The target was a DUF3888 domain-containing protein from Paenibacillus: MIRKTIAIIFFGLLLLTPTTSAAPSEENEYSEALLTSLNPAIQNALAGYYGKPILYTEPKILMIERLHKGHLSFNVTVQVKTSVGLHNSRFGKETMTIIVTHDSQFVQKFHHEDQK

The starting binder was a nanobody, numbered sequentially along its chain: QVQLVESGGGLVQAGGSLRLSCAASGRTISTYVMGWFRQAQGKEREFVATISPSGDNTYYTNSVKGRFTISRDDATNTVYLQMNSLKPEDTAIYYCAAAPSGAYGLSVDEDGYDYWGQGTQVTVSS

Predicted structure:
């Protein structure tokens, strides 16, 4: 869990320091910002699986793993919901792993589950 | 609720240009995926173009690539379709559409869109 109290370390004199723990809405903002930055990779993976651009909802991060000690490269597991077919009658749960580096986002794995 | 009203249609000679506008009201559309569809006489409605909320991602049906440009102006709550090099085959009623709130990505399927305008007629004469 990333906490917003990191700024306390830099200033030392803040008598009105924020709480030592991040509020749930702040963690939600970090996740939403990361998911927003991953939209192109998610869209590309879905289009590859479905053969066309489709919409998705409810993106969430299931896991983040650093790939190599001392490097800024990560394996991010994302899950989204999709609906397709006549009148959007078929629902999917799509889980993908995205390798995130300095200058690239590359979907390594993709798993589709039908939902009812 | 989002209400969409298209304008800018009309009669134009082949090779000409038109700009369609889609004015939205009821809600701001800045977070919506938007699209343009068209329906020619006796045919099913078909996808033309779609644009992401940011405007950074667009997608076009093959027959209009290089000739049509979708854009958005969130300050005026309006989506545009610039149509250049028009052909008689582009003759149709053009519809503006908005995806559900909270959706991401793009969509070429009309079932991905919840809100629709009334349409504006474009007629391209030879």
């Amino acid at each position: 869990m990333i906490r917003k109290t990191i700024a306390i370390i830099f200033f030392g004199l803040l008598l009105l320091t924020p709480t030592t723990s991040a509020a749930p809405s702040e963690e939600n903002e970090y996740s939403e910002a990361l998911l927003t930055s991953l939209n192109p990779a998610i869209q590309n993976a879905l289009a590859g699986y479905y053969g066309k651009p489709i919409l998705y909802t409810e993106p969430k991060i299931l896991m983040i793993e650093r790939l190599h000690k001392g490097h800024l490269s990560f394996n991010v597991t994302v899950q989204v919901k999709t609906s397709v077919g006549l009148h959007n009658s078929r629902f999917g749960k799509e889980t993908m792993t995205i390798i995130v580096t300095h200058d690239s986002q590359f979907v390594q794995k993709f798993h589709h589950e039908d939902q009812k | 609720q989002v209400q969409l009203v298209e304008s800018g249609g009309g009669l134009v000679q082949a090779g000409g240009s038109l700009r369609l506008s889609c004015a939205a009201s009821g809600r701001t559309i800045s977070t919506y995926v938007m699209g343009w569809f068209r329906q020619a006489q006796g045919k099913e409605r078909e996808f033309v173009a779609t644009i992401s909320p940011s405007g950074d991602n667009t997608y076009y049906t093959n027959s209009v690539k290089g000739r049509f440009t979708i854009s958005r102006d969130d300050a005026t709550n309006t989506v545009y379709l610039q149509m250049n090099s028009l052909k008689p085959e582009d003759t149709a009623i053009y519809y503006c559409a908005a995806a559900p709130s909270g959706a991401y990505g793009l969509s070429v399927d009309e079932d991905g869109y919840d809100y629709w305008g009334q349409g504006t007629q474009v007629t391209v004469s030879s």

Every structure, gain, loss and tie described here was computed rather than measured.

The first step assessed Y59V with L106D, and the binder was predicted to fall far short of the starting design. In CDR2, Tyr59 had rested against target Pro53, while in CDR3 the backbone of Leu106 had hydrogen-bonded to the backbone of target Ile54 and Leu55. The variant could not be placed reliably on the target. Losing an aromatic ring or putting a charge beside paired backbones could each have been costly.

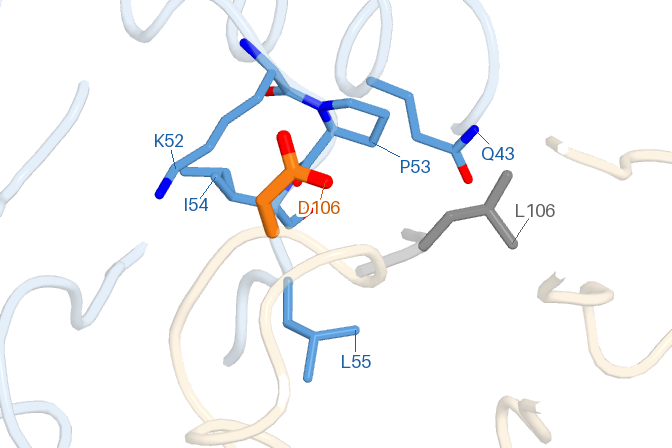
Binder mutation L106D, overlaid on the earlier pose, with the old side chain gray, the new one orange, and target Gln43 and Lys52 through Leu55 blue. These views use one predicted model apiece and draw its polar contacts as dashes; a bond that most other predictions lack is treated as absent in the text.

Predicted affinity after the next mutation, Y104T, turned out far lower. The binder's Tyr104 had made a backbone hydrogen bond with target Tyr56 and lain against both that residue and Pro59. With threonine, no dependable binding mode emerged. Aromatic rings pack well against proline, and a short, branched side chain probably could not cover the same surface.

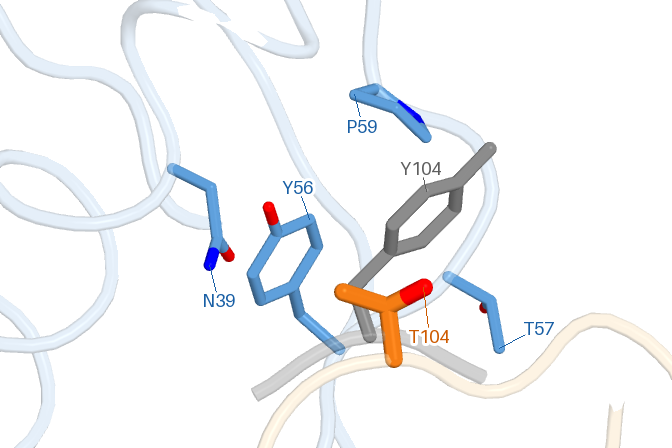
Binder mutation Y104T beside target Asn39, Tyr56, Thr57 and Pro59.

For P100A with Y104N, the computed verdict was destabilizing for binding. The binder's Pro100 had only grazed target Leu55, and alanine made no lasting contact. Asn104 kept the backbone bond and the packing with target Tyr56 but lost Pro59, which again suggested a need for reach at this position.

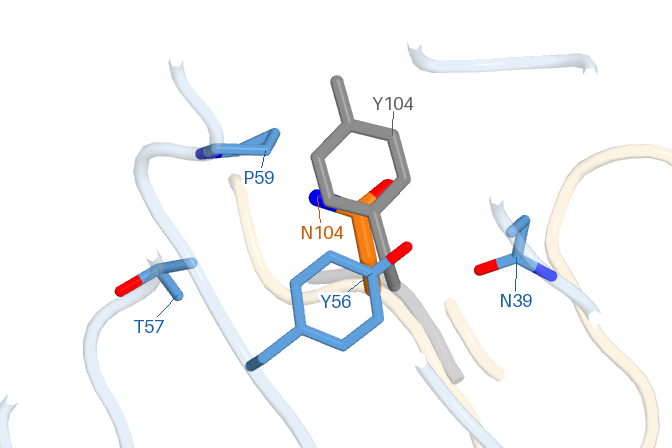
Binder mutation Y104N with target Asn39, Tyr56, Thr57 and Pro59.

When Y104A and G105S were assessed, the modelled binder greatly underperformed the current lead, still the starting design. Its Gly105 had lightly touched target Gln43, Ile54, Leu55 and Tyr56, and the variant had no trustworthy placement. Serine may have crowded that spot, although removing the Tyr104 ring might have been enough.

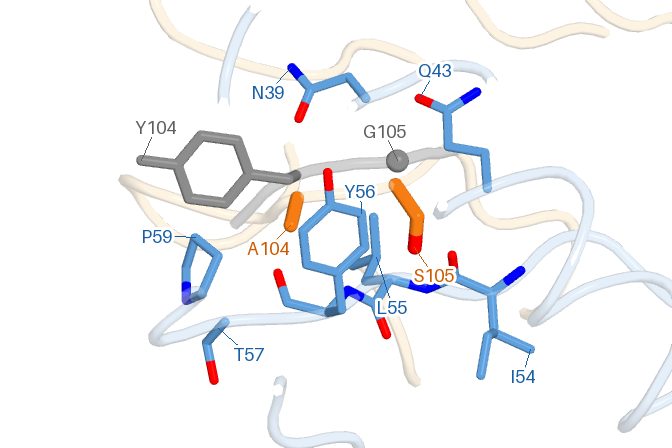
Binder mutations Y104A and G105S, overlaid on the earlier pose, near target Gln43, Leu55, Tyr56 and Pro59.

Expected affinity following P100F and S107P came out much lower. The binder's Ser107 had sat against target Leu55, which Pro100 also brushed, and no convincing complex remained. Proline restricts the backbone and phenylalanine adds bulk, so either might have distorted CDR3.

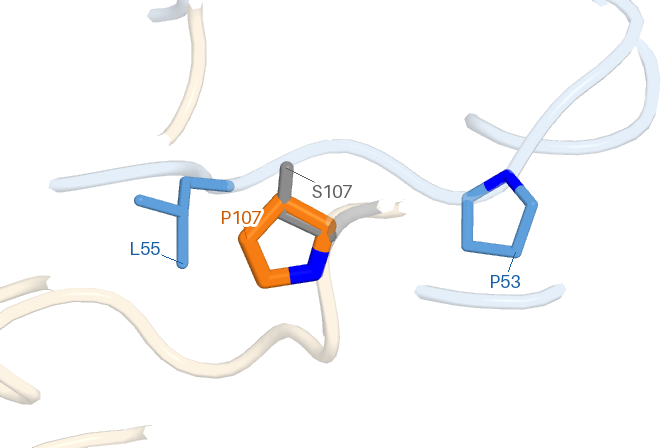
Binder mutation S107P beside target Pro53 and Leu55.

The next step, G112D, was judged stabilizing for binding in the prediction. The binder's Gly112 had scarcely reached target Leu55 and Asn88, whereas aspartate packed against the leucine and hydrogen-bonded to the asparagine. A carboxylate is a good acceptor for an amide's hydrogens, and this bond plus the added packing plausibly explained the gain. The variant became the current lead.

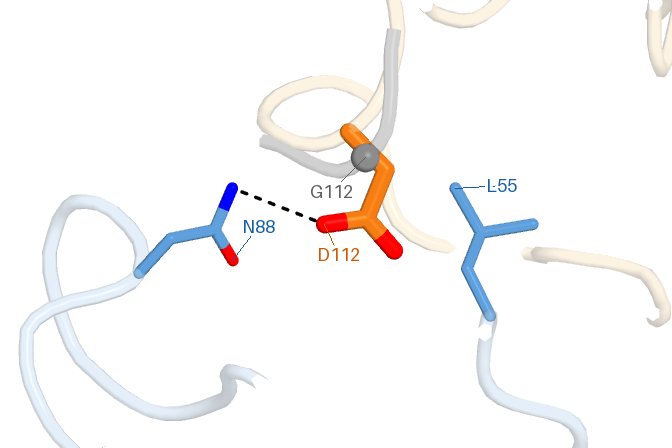
Binder mutation G112D with target Leu55 and Asn88.

With V108I, the binder was predicted to perform about like the current lead. Its Val108 had leaned on target Pro53, and the longer isoleucine reached Lys52 as well. However, the salt bridge from binder Asp109 to that lysine disappeared, so the two effects may have cancelled. Valine stayed.

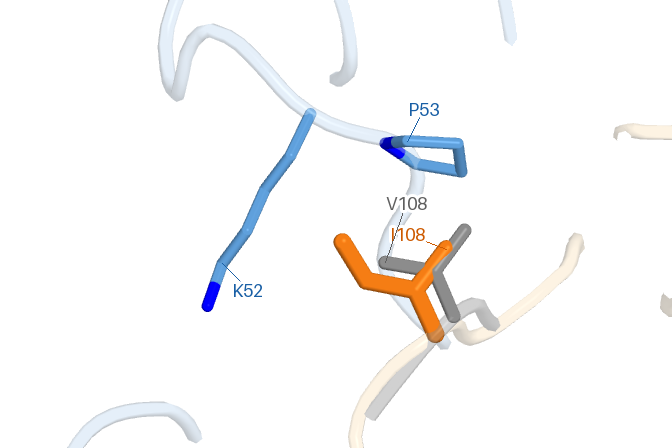
Binder mutation V108I beside target Lys52 and Pro53.

Computed affinity after Y59D was far lower. The binder gave up the ring that had covered target Pro53 and could no longer be positioned with confidence. This time the mutation stood alone, suggesting that a small, charged side chain was a poor partner for the nonpolar proline.

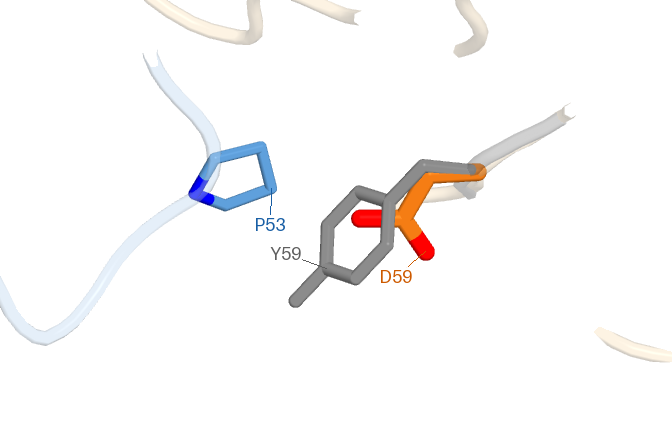
Binder mutation Y59D, overlaid on the earlier pose, next to target Pro53.

For N57K with D112N, the predicted verdict was strongly destabilizing. The binder's Asn57 had skimmed target Pro40 and Gln43, and lysine found no steady partner. Asn112 still lay against target Leu55 but hydrogen-bonded to the backbone of Ser83 instead of to Asn88, while binder Asp111 gained a contact with target His87. Losing the Asn88 bond may have mattered, though the lysine could have shared the blame.

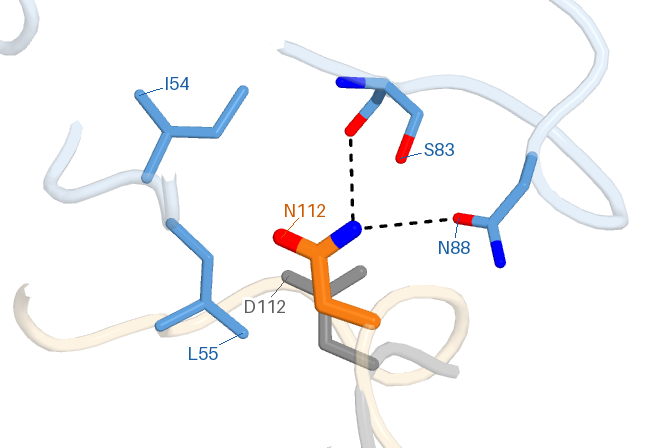
Binder mutation D112N among target Ile54, Leu55, Ser83 and Asn88.

The following step assessed L106A with D111G, and the modelled binder roughly matched the current lead. Ala106 preserved the backbone bonds to target Ile54 and Leu55, which evidently did not require a large side chain. Gly111 lost the backbone hydrogen bond that aspartate had made to target Asn88, while binder Asn57 settled against target Gln43. Neither mutation was kept.

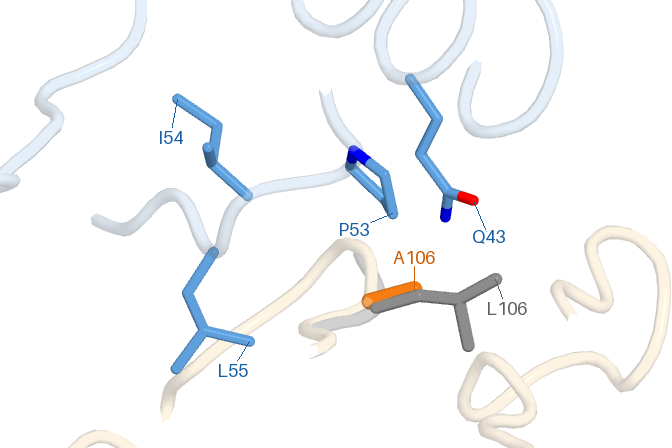
Binder mutation L106A with target Gln43, Pro53, Ile54 and Leu55.

Predicted affinity following G55V and V108I turned out higher. In CDR2, Gly55 had lacked any stable contact, and valine just reached target Pro40. Binder Ile108 rested on target Pro53, as valine had. Since V108I alone had been neutral in the same lead, the gain seemed to need G55V, by itself or in combination, though so faint a contact hardly explained it. Both mutations were carried forward.

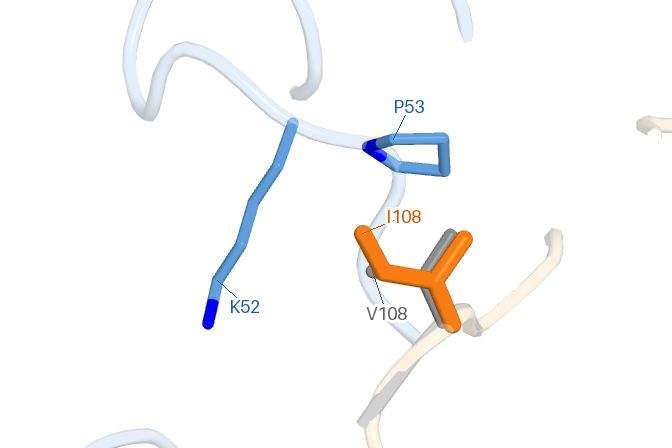
Binder mutation V108I near target Lys52 and Pro53.

The computed verdict on S107A with D112T was destabilizing. Both new binder residues still touched target Leu55, but Thr112 lacked the hydrogen bond to target Asn88. As with asparagine, replacing Asp112 removed that bond in a poorer design, though again another mutation came with it. The current lead stood.

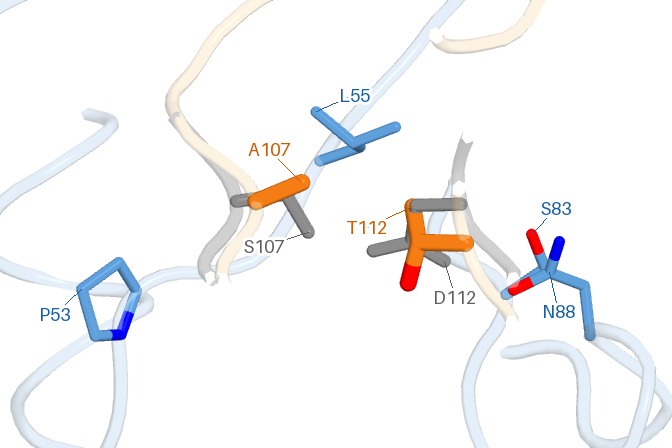
Binder mutations D112T and S107A with target Pro53, Leu55, Ser83 and Asn88.

Assessed with S52G and A103V, the binder was predicted to outperform the current lead. Its position 52 made no persistent contact before or after. Ala103 had touched target Leu55, and valine extended that packing to Thr57. The extra methyl groups offered the likelier explanation, although glycine might have helped by altering CDR2. Both mutations joined the current lead.

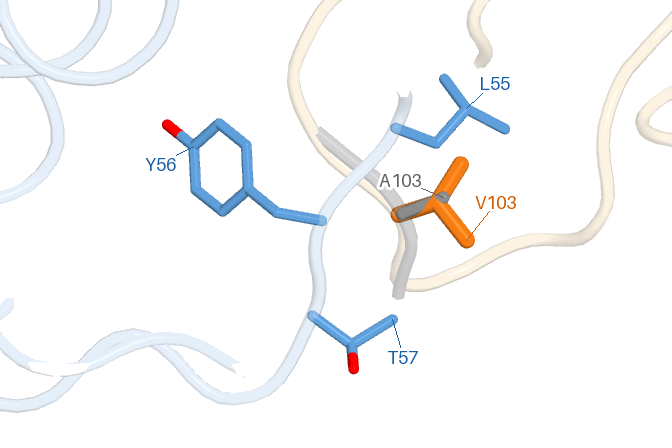
Binder mutation A103V beside target Leu55, Tyr56 and Thr57.

Expected affinity after Y104L with L106I was lower, and neither was retained. Binder Leu104 kept the tyrosine's contacts with target Tyr56 and Pro59, including the backbone bond. Ile106 still met target Gln43 and added Pro53, but lost the backbone bonds to Ile54 and Leu55. Branching close to the backbone may have disturbed that pairing, and leucine may also have been an imperfect substitute for the ring.

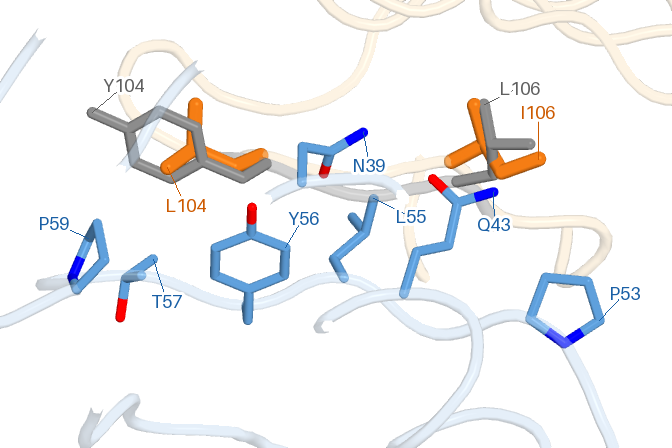
Binder mutations Y104L and L106I near target Gln43, Pro53, Leu55, Tyr56 and Pro59.

The pair I108Q and D111T was predicted to be strongly destabilizing and was dropped. Binder Ile108 had packed against target Lys52 and Pro53, which the polar glutamine only brushed. Thr111 lost the aspartate's hydrogen bond to the backbone of target His87 and merely grazed Gly85 and Leu86. The bond from binder Asp112 to target Asn88 vanished too, so the damage probably spanned both patches.

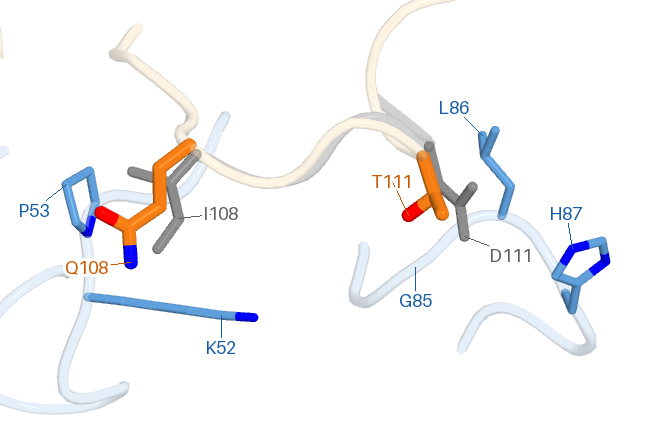
Binder mutations I108Q and D111T with target Lys52, Pro53, Gly85, Leu86 and His87.

The best design overall therefore carried S52G, G55V, A103V, V108I and G112D. It was predicted to be far better than the start, with moderate confidence in its modelled interface.

Its sequence was: QVQLVESGGGLVQAGGSLRLSCAASGRTISTYVMGWFRQAQGKEREFVATIGPSVDNTYYTNSVKGRFTISRDDATNTVYLQMNSLKPEDTAIYYCAAAPSGVYGLSIDEDDYDYWGQGTQVTVSS

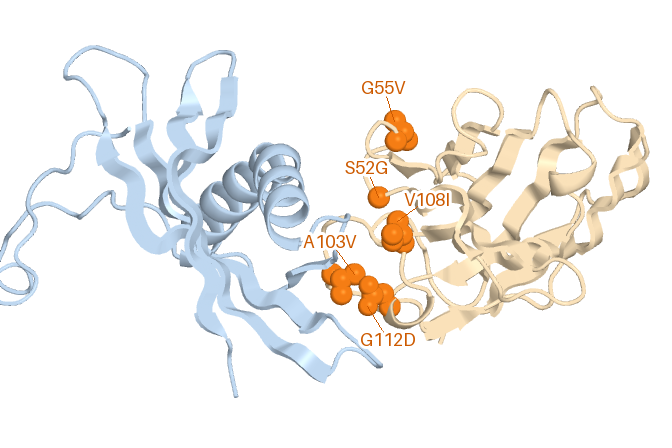
The whole final complex, with the target pale blue, the binder pale orange, and side chains that differ from the start as orange spheres.

Taken together, the predictions favored a binder whose CDR3 paired with the target's Ile54 to Tyr56 strand through the backbones of residues 104 and 106, while Val33, Val103, Ser107 and Asp112 gathered around target Leu55. They favored tyrosine at binder positions 59 and 104, each against a target proline, and valine or isoleucine at 108 beside target Pro53. Toward the target's His87 and Asn88 loop, the clearest preference was aspartate at 112. Leucine at 106 and aspartate at 111 were retained, although alanine and glycine were tolerated there together. Valine at binder positions 55 and 103 and glycine at 52 came in favorable pairs, without being tested singly.

The predictions argued most directly against small polar or charged replacements for either tyrosine. Paired mutations also cautioned, less conclusively, against aspartate or isoleucine at 106, proline at 107, glutamine at 108, and changes that cost Asp112 its hydrogen bond to target Asn88.